# Side-chain swaps in an antibody Fv against ribosomal protein eL30

Our target was large ribosomal subunit protein eL30.

Target sequence: MSAADKKSKKAMESINSRLALVMKSGKYSMGYKQTLKTLRSGKAKLVIIANNTPSLRKSLIEYYAMLAKAGVHHYSGNNIELGTACGKYFRVCSLSITDPGDSDIIKNVPAEGGQ

Starting antibody Fv: VH: EVKLHQSGAELVNPGASVKISCKAPGYTSDYNKIEWVKQRPGHGLEWIGEIDLSDGETNYNEKFKDKATFTADTSSNTAYMQLSSLTSDDSAVYYCAKENLAYWGQGTTVTVSS VL: DIELTQSPSSMYASLGERVTITCKASQDIDDDLNWFQQKPGKSPKTLIYHANKLKDGVPSRFSGSGSGQDYSLIISSLEFEDMGIYYCLQGYSKPYTFGGGTKLELK

The predicted pose of the binder on its target:
């Protein structure tokens, strides 16, 4: 990544602050299994996927999100960076947001990598 | 806040079994694995394994798979570790921990009498 | 199993001294290394997670560095309360394994 690296870093800083607000005021579930569970039950509004999530898991999350009409955001960082952004001491490969609380994350976060 | 509370000290006979409890915050939107660690004087720390409170999945260190059995009671947010066929080598302090070992219980001392 | 070799096994240091403790893994562990402090009769306390990230509430004099196989815990200016045993742990590959510990004593 080149000149786009600076724009991508600024966008990630913006999503990180929105994630922090979800962690304080919203409702969410973390991990691959819980992400799929909330998609199947129709509770997930937005799912976030770390950039080092294995491709099979990523594809399955995308498929269930399409069926559930939930948003998908491909986080530009790895599962360590996503975990840190959520204020956790563990790796987070994916999470679902069921209630954004005070955050405007659902309204203001386009799907990065958009495919 | 994350608080892990373990059951009290045990004095047991060789060949017996003991069951240690670890009460943790229940399933939430966060990491739900409880990890178990053994500490003997002079042997440092050993990871015994883990149990996921959300679905009961376990992962054992092969060294302990015939010694330790993990269970959970989701209604009380409590993890259990049963140690079987106790010998003097099982005398140790046993800890539970969560969130990538970020939070630790107070420890449970097990003493196997001679 | 991944072996972690801590160095030194014990050391003496003076108040205000910079202390460095190392942990070497038998293979690359992708920064999945935690540092713990344990005082006599107490549970381990997490200081550093994922090689270089400071756990909330831990004094800023503690820091972690390293990558791949070679990691370090650094205490920039030793305080009396920092006496105890320090352990590293890899969480990269199960079974997770601990280093042998480093006993830190006041000179």
């Amino acid at each position: 990544m080149s000149a786009a690296d600076k724009k991508s870093k600024k966008a990630m800083e913006s999503i990180n602050s929105r994630l922090a607000l979800v962690m304080k005021s919203g409702k969410y579930s973390m991990g691959y299994k819980q992400t799929l569970k909330t998609l199947r039950s129709g509770k997930a509004k937005l799912v976030i996927i770390a950039n080092n999530t294995p491709s099979l898991r990523k594809s399955l999350i995308e498929y269930y999100a399409m069926l559930a009409k939930a948003g998908v955001h491909h986080y530009s960082g790895n599962n360590i960076e996503l975990g840190t952004a959520c204020g956790k001491y563990f790796r987070v490969c994916s999470l679902s947001i069921t209630d954004p609380g005070d955050s405007d994350i659902i309204k203001n976060v386009p799907a990065e990598g958009g495919q | 806040e994350v608080k892990l509370h373990q059951s009290g000290a045990e004095l047991v006979n060789p060949g017996a079994s003991v069951k240690i409890s670890c009460k943790a915050p229940g399933y939430t939107s966060d990491y739900n694995k409880i990890e178990w660690v053994k500490q003997r004087p002079g042997h440092g720390l050993e990871w015994i394994g883990e149990i996921d409170l959300s679905d009961g999945e376990t992962n054992y260190n092969e060294k302990f798979k015939d010694k330790a059995t993990f269970t959970a009671d989701t209604s009380s947010n409590t993890a259990y570790m049963q140690l079987s066929s106790l010998t003097s080598d099982d005398s140790a302090v046993y800890y539970c921990a969560k969130e990538n070992l970020a939070y630790w219980g107070q420890g449970t001392t097990v003493t196997v009498s001679s | 199993d991944i072996e972690l070799t801590q160095s030194p096994s014990s050391m003496y240091a003076s108040l205000g001294e910079r202390v460095t403790i190392t942990c070497k893994a038998s293979q690359d562990i992708d920064d999945d290394l935690n540092w713990f402090q344990q005082k006599p009769g107490k549970s381990p306390k997490t200081l550093i997670y994922h090689a270089n990230k400071l756990k909330d509430g831990v004094p800023s004099r503690f820091s972690g560095s390293g990558s791949g196989q070679d990691y370090s815990l650094i205490i920039s200016s030793l305080e009396f309360e920092d006496m105890g045993i320090y352990y590293c742990l890899q969480g990269y590959s199960k079974p997770y394994t601990f280093g042998g510990g480093t006993k830190l004593e006041l000179k």

Every structure and outcome you will meet here was predicted by computation, and none was measured in an experiment.

## 1. Light Y92V

Let's begin with light Y92V in CDR-L3, numbering sequentially along each chain: predicted binding stayed about where it was. Neither tyrosine nor valine kept a lasting contact with the target, which probably explains the indifference. Elsewhere, heavy S29 lost a hydrogen bond to the backbone of target Y28, at no evident cost. The starting design remained our reference, the best so far.

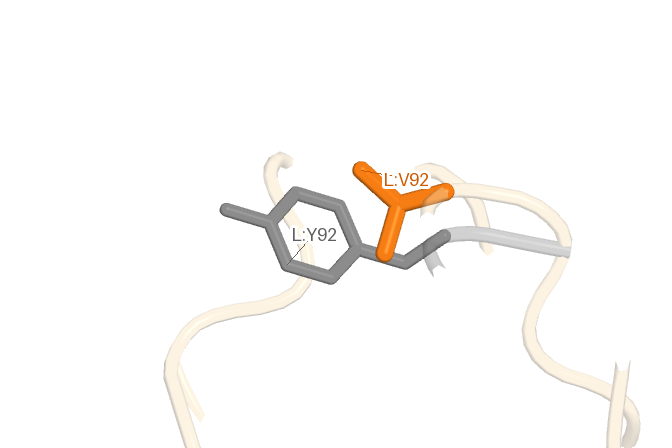
Light Y92V, with no target residue near enough to draw; close-ups show old side chains in gray, new ones in orange and target residues in blue. Each close-up shows one of several predicted models, with close polar atoms joined by dashes; a bond that most other predictions lack is treated as absent in the text.

## 2. Heavy E99D

Set against the reference, heavy E99D in CDR-H3 was predicted to bind better. Glutamate had rested against target F90, and aspartate did too, so the contacts alone did not explain the gain. Perhaps the same charge on a shorter side chain fitted more comfortably beside the ring. This candidate became the reference.

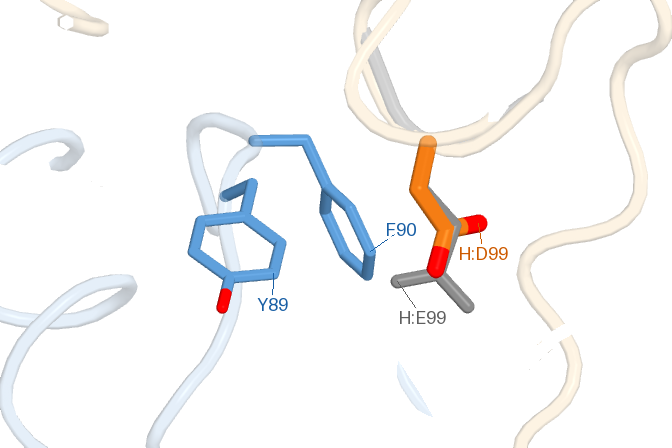
Heavy E99D beside target Y89 and F90.

## 3. Heavy S54E, light K53R and light K94G

Together, heavy S54E in CDR-H2, light K53R in CDR-L2 and light K94G in CDR-L3 were predicted to benefit binding. Of these positions, only light 53 steadily touched the target. Its lysine had lain against the helical target residues I80 and T84; arginine, with its longer reach and additional donors, kept I80 and hydrogen-bonded to T84.

Meanwhile, heavy D30 settled against target G31 and gained hydrogen bonds to the backbone of target M30 and Y32. We cannot credit any single swap, and all three went forward into the new reference.

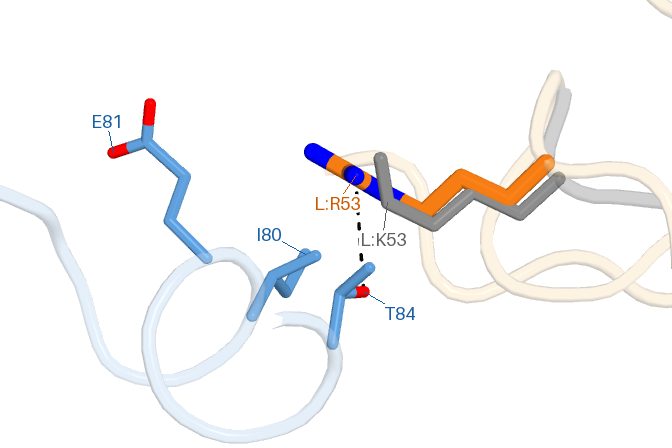
Light K53R with target I80, E81 and T84.

## 4. Heavy T28M, heavy E57D and light D32Y

Next came heavy T28M in CDR-H1, heavy E57D in CDR-H2 and light D32Y in CDR-L1: predicted binding fell sharply. The methionine met target S29 and made a main-chain hydrogen bond with target M30, while the shortened heavy 57 lost a faint contact with target K33. The new tyrosine hydrogen-bonded to target R91 but could not replace aspartate's salt bridge, and heavy N100 came away from target F90. Losing the charge pair may have mattered, though no swap was isolated. We kept the reference.

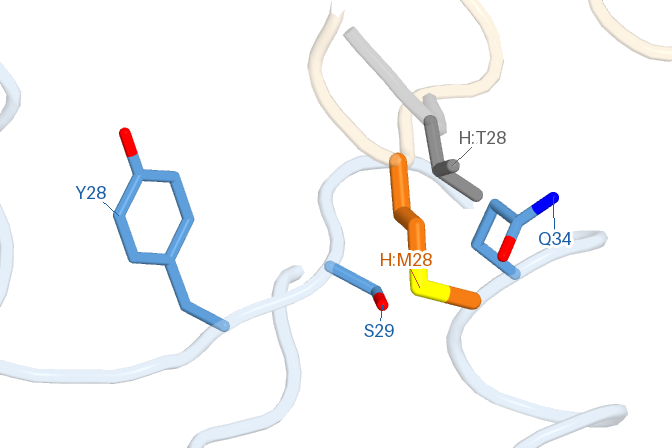
Heavy T28M near target Y28, S29 and Q34.

## 5. Heavy Y31F

Compared with the reference, heavy Y31F in CDR-H1 came out worse in predicted binding. Consider what the tyrosine had been doing: it nestled among target M30, G31, F90 and V92 and hydrogen-bonded to the backbone of target C93. Phenylalanine, lacking only the hydroxyl, retained just F90.

Its neighbour, heavy D30, also gave up its hydrogen bonds to target M30 and Y32 and paired with target K88 instead. The hydroxyl therefore seemed to help seat this part of the loop. Tyrosine stayed.

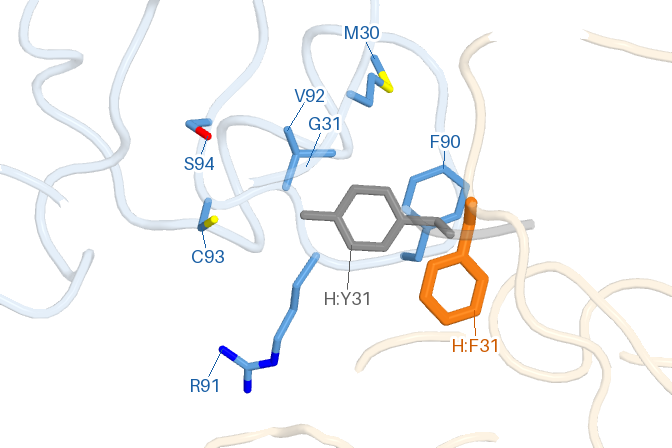
Heavy Y31F among target M30, G31, F90, V92 and C93.

## 6. Heavy Y31V

Heavy Y31V, at the same position, was predicted to be detrimental to binding. Valine touched only target F90, and heavy D30 again slipped from the target's M30 to Y32 stretch. With both a ring and a small branched side chain falling short, hydrophobic character alone was apparently insufficient here. The reference was unchanged.

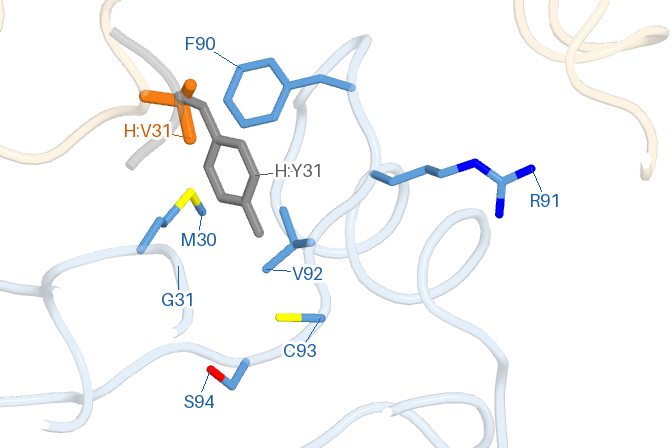
Heavy Y31V with target M30, G31, F90, V92 and C93.

## 7. Heavy Y31F, heavy D99E and light R53K

Now take heavy Y31F with two reversions, heavy D99E and light R53K: modelled binding went down. Phenylalanine again kept only target F90, which heavy 99 touched with either acid. The restored lysine merely grazed target I80 and T84, without arginine's hydrogen bond. Heavy E54 found target Q34 and K37, but that did not make up the difference. Since heavy Y31F had been unfavorable alone, we cannot say what the reversions cost. None was kept.

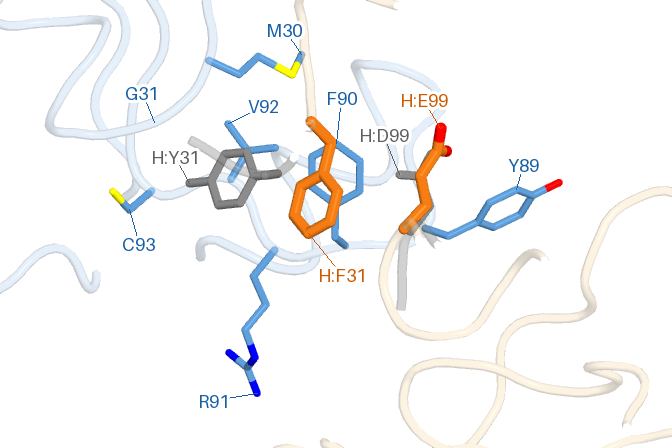
Heavy Y31F and D99E with target M30, G31, Y89, F90 and C93.

## 8. Heavy S29D, heavy Y31N and light D32T

Against the reference, the candidate with heavy S29D and Y31N in CDR-H1 plus light D32T was computed to bind worse. Heavy 29, previously marginal, now leaned on target Y28 and bonded to target M30 through the main chain. Asparagine, however, kept only target F90, suggesting that polarity without tyrosine's reach was inadequate. Threonine offered target R91 a hydrogen bond where there had been a salt bridge. Either loss could have contributed, and the candidate was dropped.

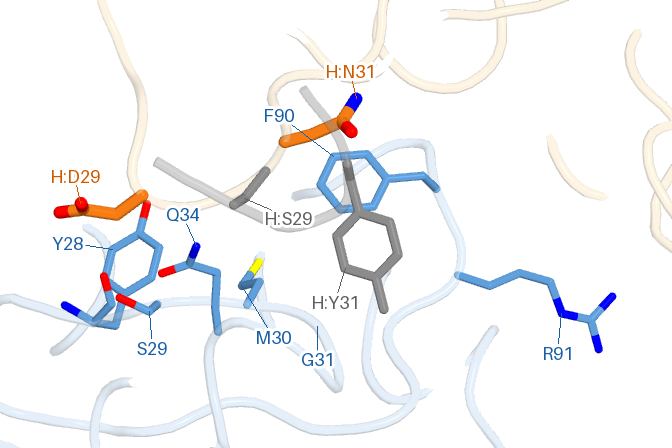
Heavy Y31N and S29D near target Y28, M30, G31 and F90.

## 9. Heavy N100Q

Heavy N100Q in CDR-H3 was expected to be highly detrimental to binding. Asparagine had touched target F90 while hydrogen-bonding to the backbone of target Y89. Glutamine kept the ring contact but lost the bond, and heavy D30 lost its bonds to target M30 and Y32. Hydrogen bonds demand precise geometry, so one extra methylene plausibly put the amide out of register. We stayed with asparagine.

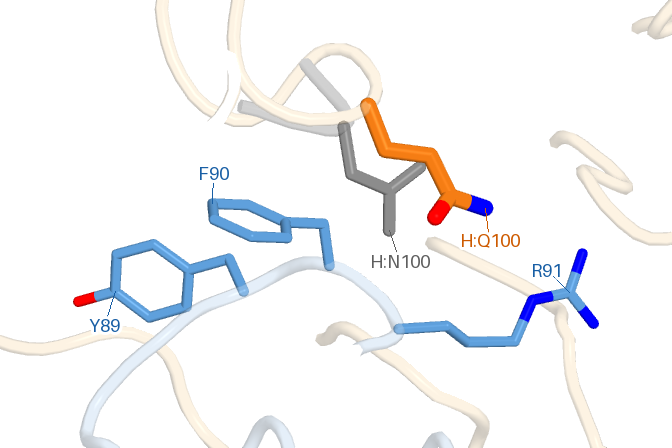
Heavy N100Q beside target Y89, F90 and R91.

## 10. Light D30W

Over to CDR-L1 and light D30W: predicted binding dropped steeply. Aspartate had held target R91 through a salt bridge and a hydrogen bond from its own backbone; bulky, neutral tryptophan scarcely reached it. Across the interface, heavy Y31 lost target G31 and its bond to target C93. I would infer that holding this arginine helped position both chains. The swap was discarded.

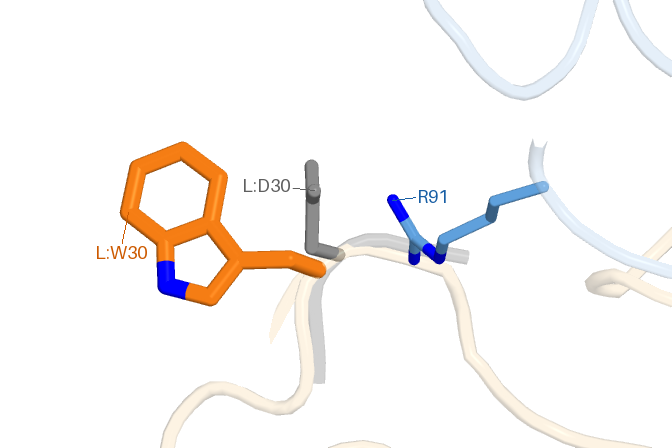
Light D30W with target R91.

## 11. Heavy Y103G, light D30I and light Y49F

Beside the reference, heavy Y103G in CDR-H3, light D30I and the framework swap light Y49F together gave far worse predicted binding. Glycine removed a ring that had rested on target Y89. Isoleucine gave up target R91, much as tryptophan had, and only brushed target I80. Phenylalanine preserved its position's contact with target Y89, making the other two swaps the likelier culprits. Nothing was carried forward.

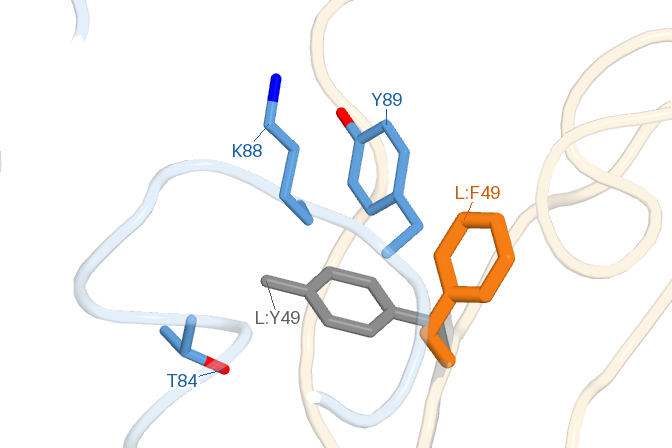
Light Y49F near target T84, K88 and Y89.

## 12. Light Y49K

Light Y49K was predicted to be roughly neutral for binding. Lysine still lay along target Y89, as its long hydrocarbon stem allows, and added a hydrogen bond to that residue's backbone. The pose shifted: heavy D30 traded its bonds to target M30 and Y32 for target Y28 and K88, while heavy S29 bonded to the main chain of target M30. Gains and losses may have cancelled, and the reference stood.

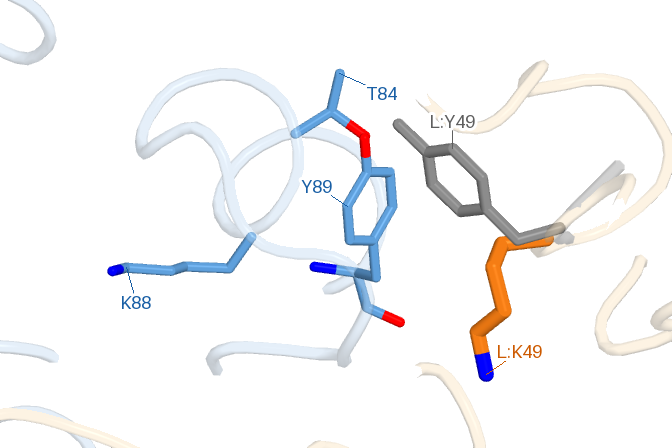
Light Y49K with target T84, K88 and Y89.

## 13. Heavy S29F, D55N and N100Q

Then came heavy S29F, D55N and N100Q, one in each heavy CDR: computed binding went far down. No reliable pose emerged, so I can only tell you what was at stake. Heavy S29 had made little contact, heavy D55 had formed a salt bridge with target K33, and heavy N100 had bonded to the backbone of target Y89. Heavy N100Q had been very costly alone, so this rejected candidate told us little about the other swaps.

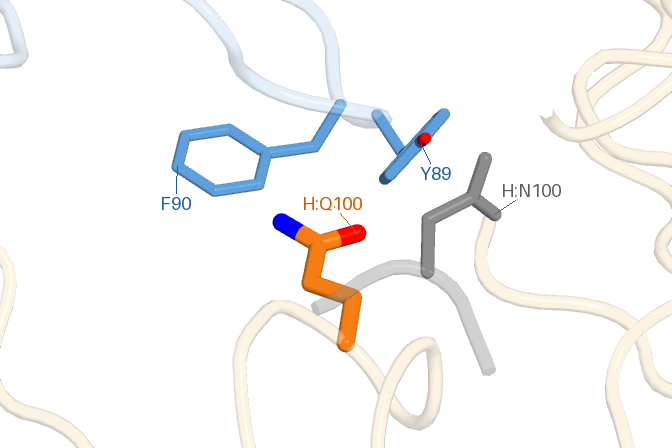
Heavy N100Q with target Y89 and F90.

## 14. Heavy S29D, heavy D30E and light D30L

Relative to the reference, heavy S29D, heavy D30E and light D30L together were modelled as binding worse. Heavy D30 had fitted against target M30, G31 and K33 and bonded to the backbone of target M30, Y32, K33 and Q34. Aspartate often suits the exposed backbone amides at the start of a helix, as it seemed to here.

The longer glutamate only skimmed target Y28, as did the new heavy D29. Leucine let go of target R91, and heavy Y31 lost much of its packing. With both chains disturbed, we could not apportion blame, and the reference remained.

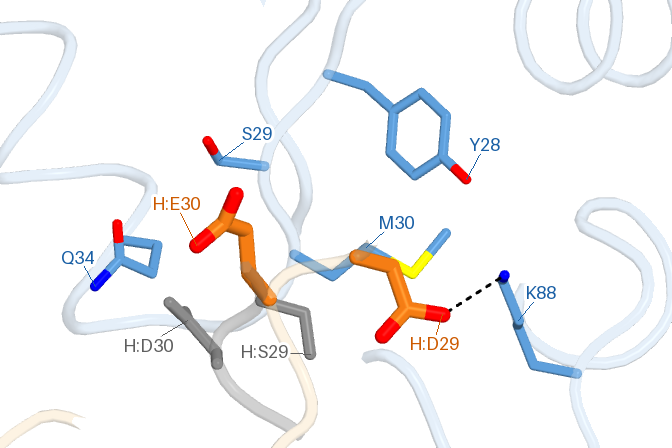
Heavy D30E and S29D near target Y28, M30, Q34 and K88, with the old binder laid onto the new pose.

## 15. Heavy D30K, heavy Y31D and light K55Y

Heavy D30K and Y31D, joined by light K55Y in CDR-L2, were predicted to harm binding severely. The complex was too uncertain for us to read new contacts. Chemically, the swaps reversed a charge beside the target's backbone, put an acid where a ring had met target M30, F90 and V92, and replaced a lysine lying against target Y89. Any of these might have hurt, and none was adopted.

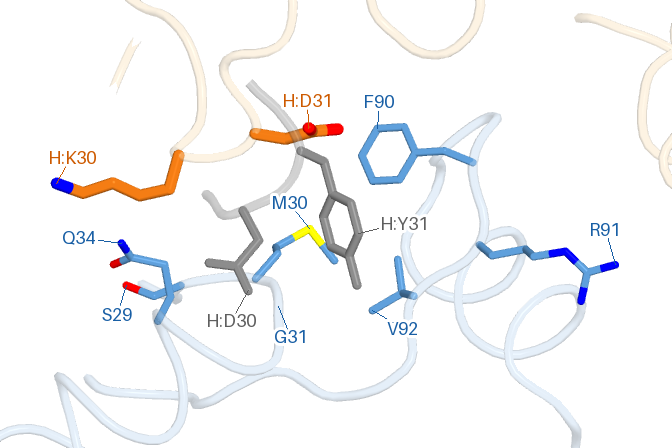
Heavy Y31D and D30K laid onto the earlier design's pose, near target M30, G31, F90 and V92.

## 16. Light H50D

A word on light H50D in CDR-L2: predicted binding declined. Histidine had touched target I80, F90 and R91. Aspartate kept I80 and formed a salt bridge with R91, but lost F90, while light D32 lost its own bridge to that arginine. The additional acid apparently just displaced an existing partner while sacrificing ring packing. Histidine was retained.

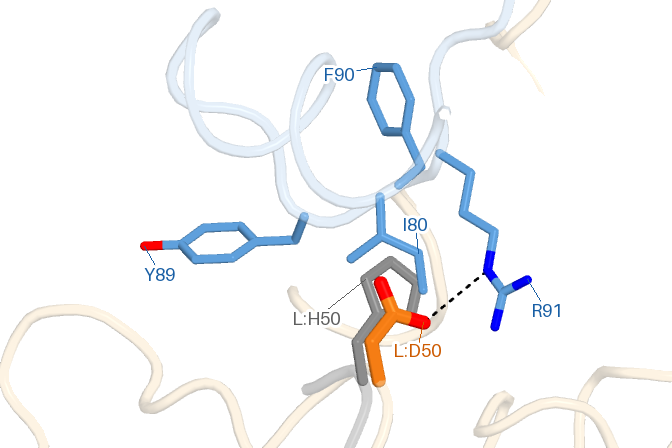
Light H50D among target I80, Y89, F90 and R91.

## 17. Heavy Y31M, light H50W and light R53L

Weighed against the reference, heavy Y31M with light H50W and R53L was far worse in predicted binding. Tryptophan did spread further than histidine, adding target T84 and Y89. But methionine kept only target F90, heavy D30 moved to target Y28 and K88, and leucine could not reproduce arginine's hydrogen bond to target T84. Broader contact seemingly failed to offset these losses, though tryptophan's own effect remained unknown. We set the candidate aside.

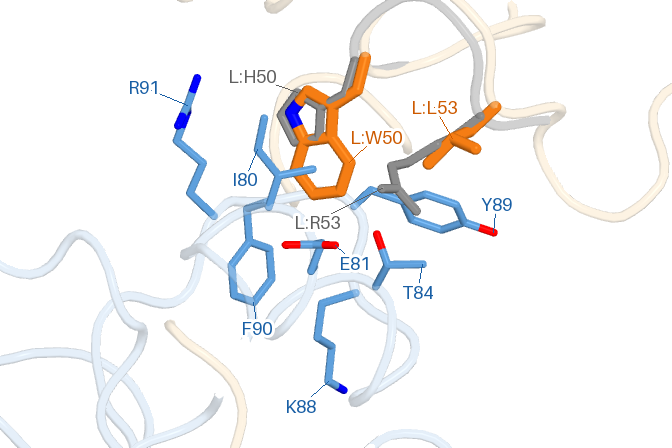
Light H50W and R53L with target I80, T84, Y89, F90 and R91.

## 18. Heavy S29R, heavy D55I and light R53F

The combination of heavy S29R, heavy D55I and light R53F was expected to weaken binding greatly. It could not be placed on the target with confidence, so any explanation is tentative. Hydrophobic side chains replaced the polar partners of target K33 and T84, and a large positive residue replaced a serine at the fringe of the interface. The reference held.

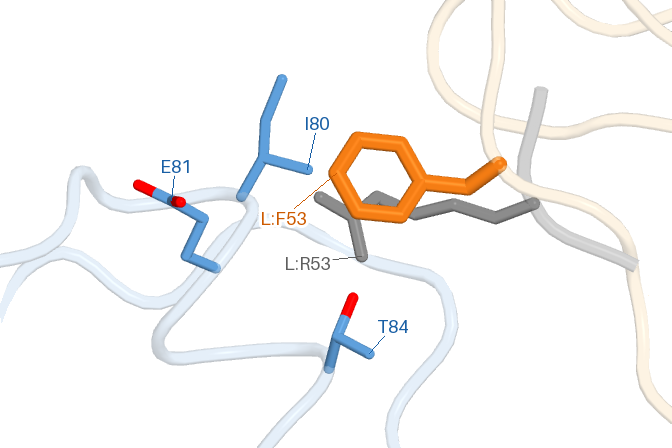
Light R53F near target I80, E81 and T84.

## What this target wants from a binder

The best design overall was candidate 3, carrying heavy S54E and E99D with light K53R and K94G. It was predicted to bind far better than the start, with moderate confidence in the modelled interface.

Final design: VH: EVKLHQSGAELVNPGASVKISCKAPGYTSDYNKIEWVKQRPGHGLEWIGEIDLEDGETNYNEKFKDKATFTADTSSNTAYMQLSSLTSDDSAVYYCAKDNLAYWGQGTTVTVSS VL: DIELTQSPSSMYASLGERVTITCKASQDIDDDLNWFQQKPGKSPKTLIYHANRLKDGVPSRFSGSGSGQDYSLIISSLEFEDMGIYYCLQGYSGPYTFGGGTKLELK

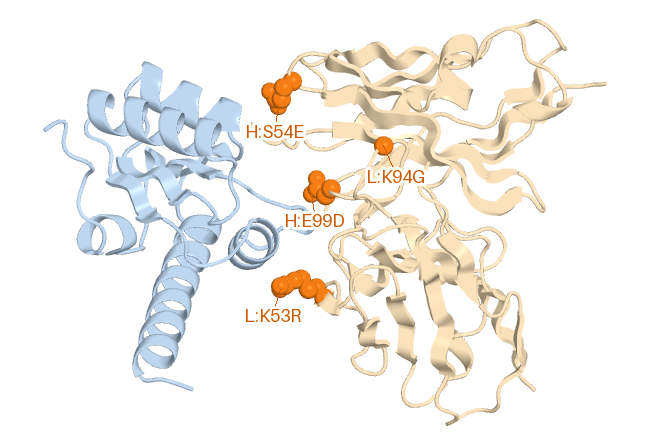
The whole final complex, with the target in pale blue, the binder in pale orange and side chains that differ from the start as orange spheres.

So what should you take away? The predictions favored surrounding the target's Y89, F90 and R91 loop. Heavy A102 and Y103 and light Y49, K55 and D56 enclosed Y89, with lysine tolerated at light 49. Beside F90, they preferred aspartate at heavy 99, a backbone-bonding asparagine at heavy 100 and histidine over aspartate at light 50. For R91 they favored acids at light 30 and, less directly, light 32.

At heavy 31 they favored tyrosine, which combined ring packing with a hydrogen bond to the backbone of target C93. On evidence from combined swaps only, they also favored aspartate at heavy 30 for the backbone around target Y32, an acid at heavy 55 for target K33, and arginine at light 53 for target I80 and T84.

They argued against removing the heavy Y31 hydroxyl, lengthening heavy 99 or 100, exchanging the acids around target R91 for hydrophobic groups, and crowding another acid beside them. On this surface, changes as small as a hydroxyl or a methylene were enough to move predicted binding.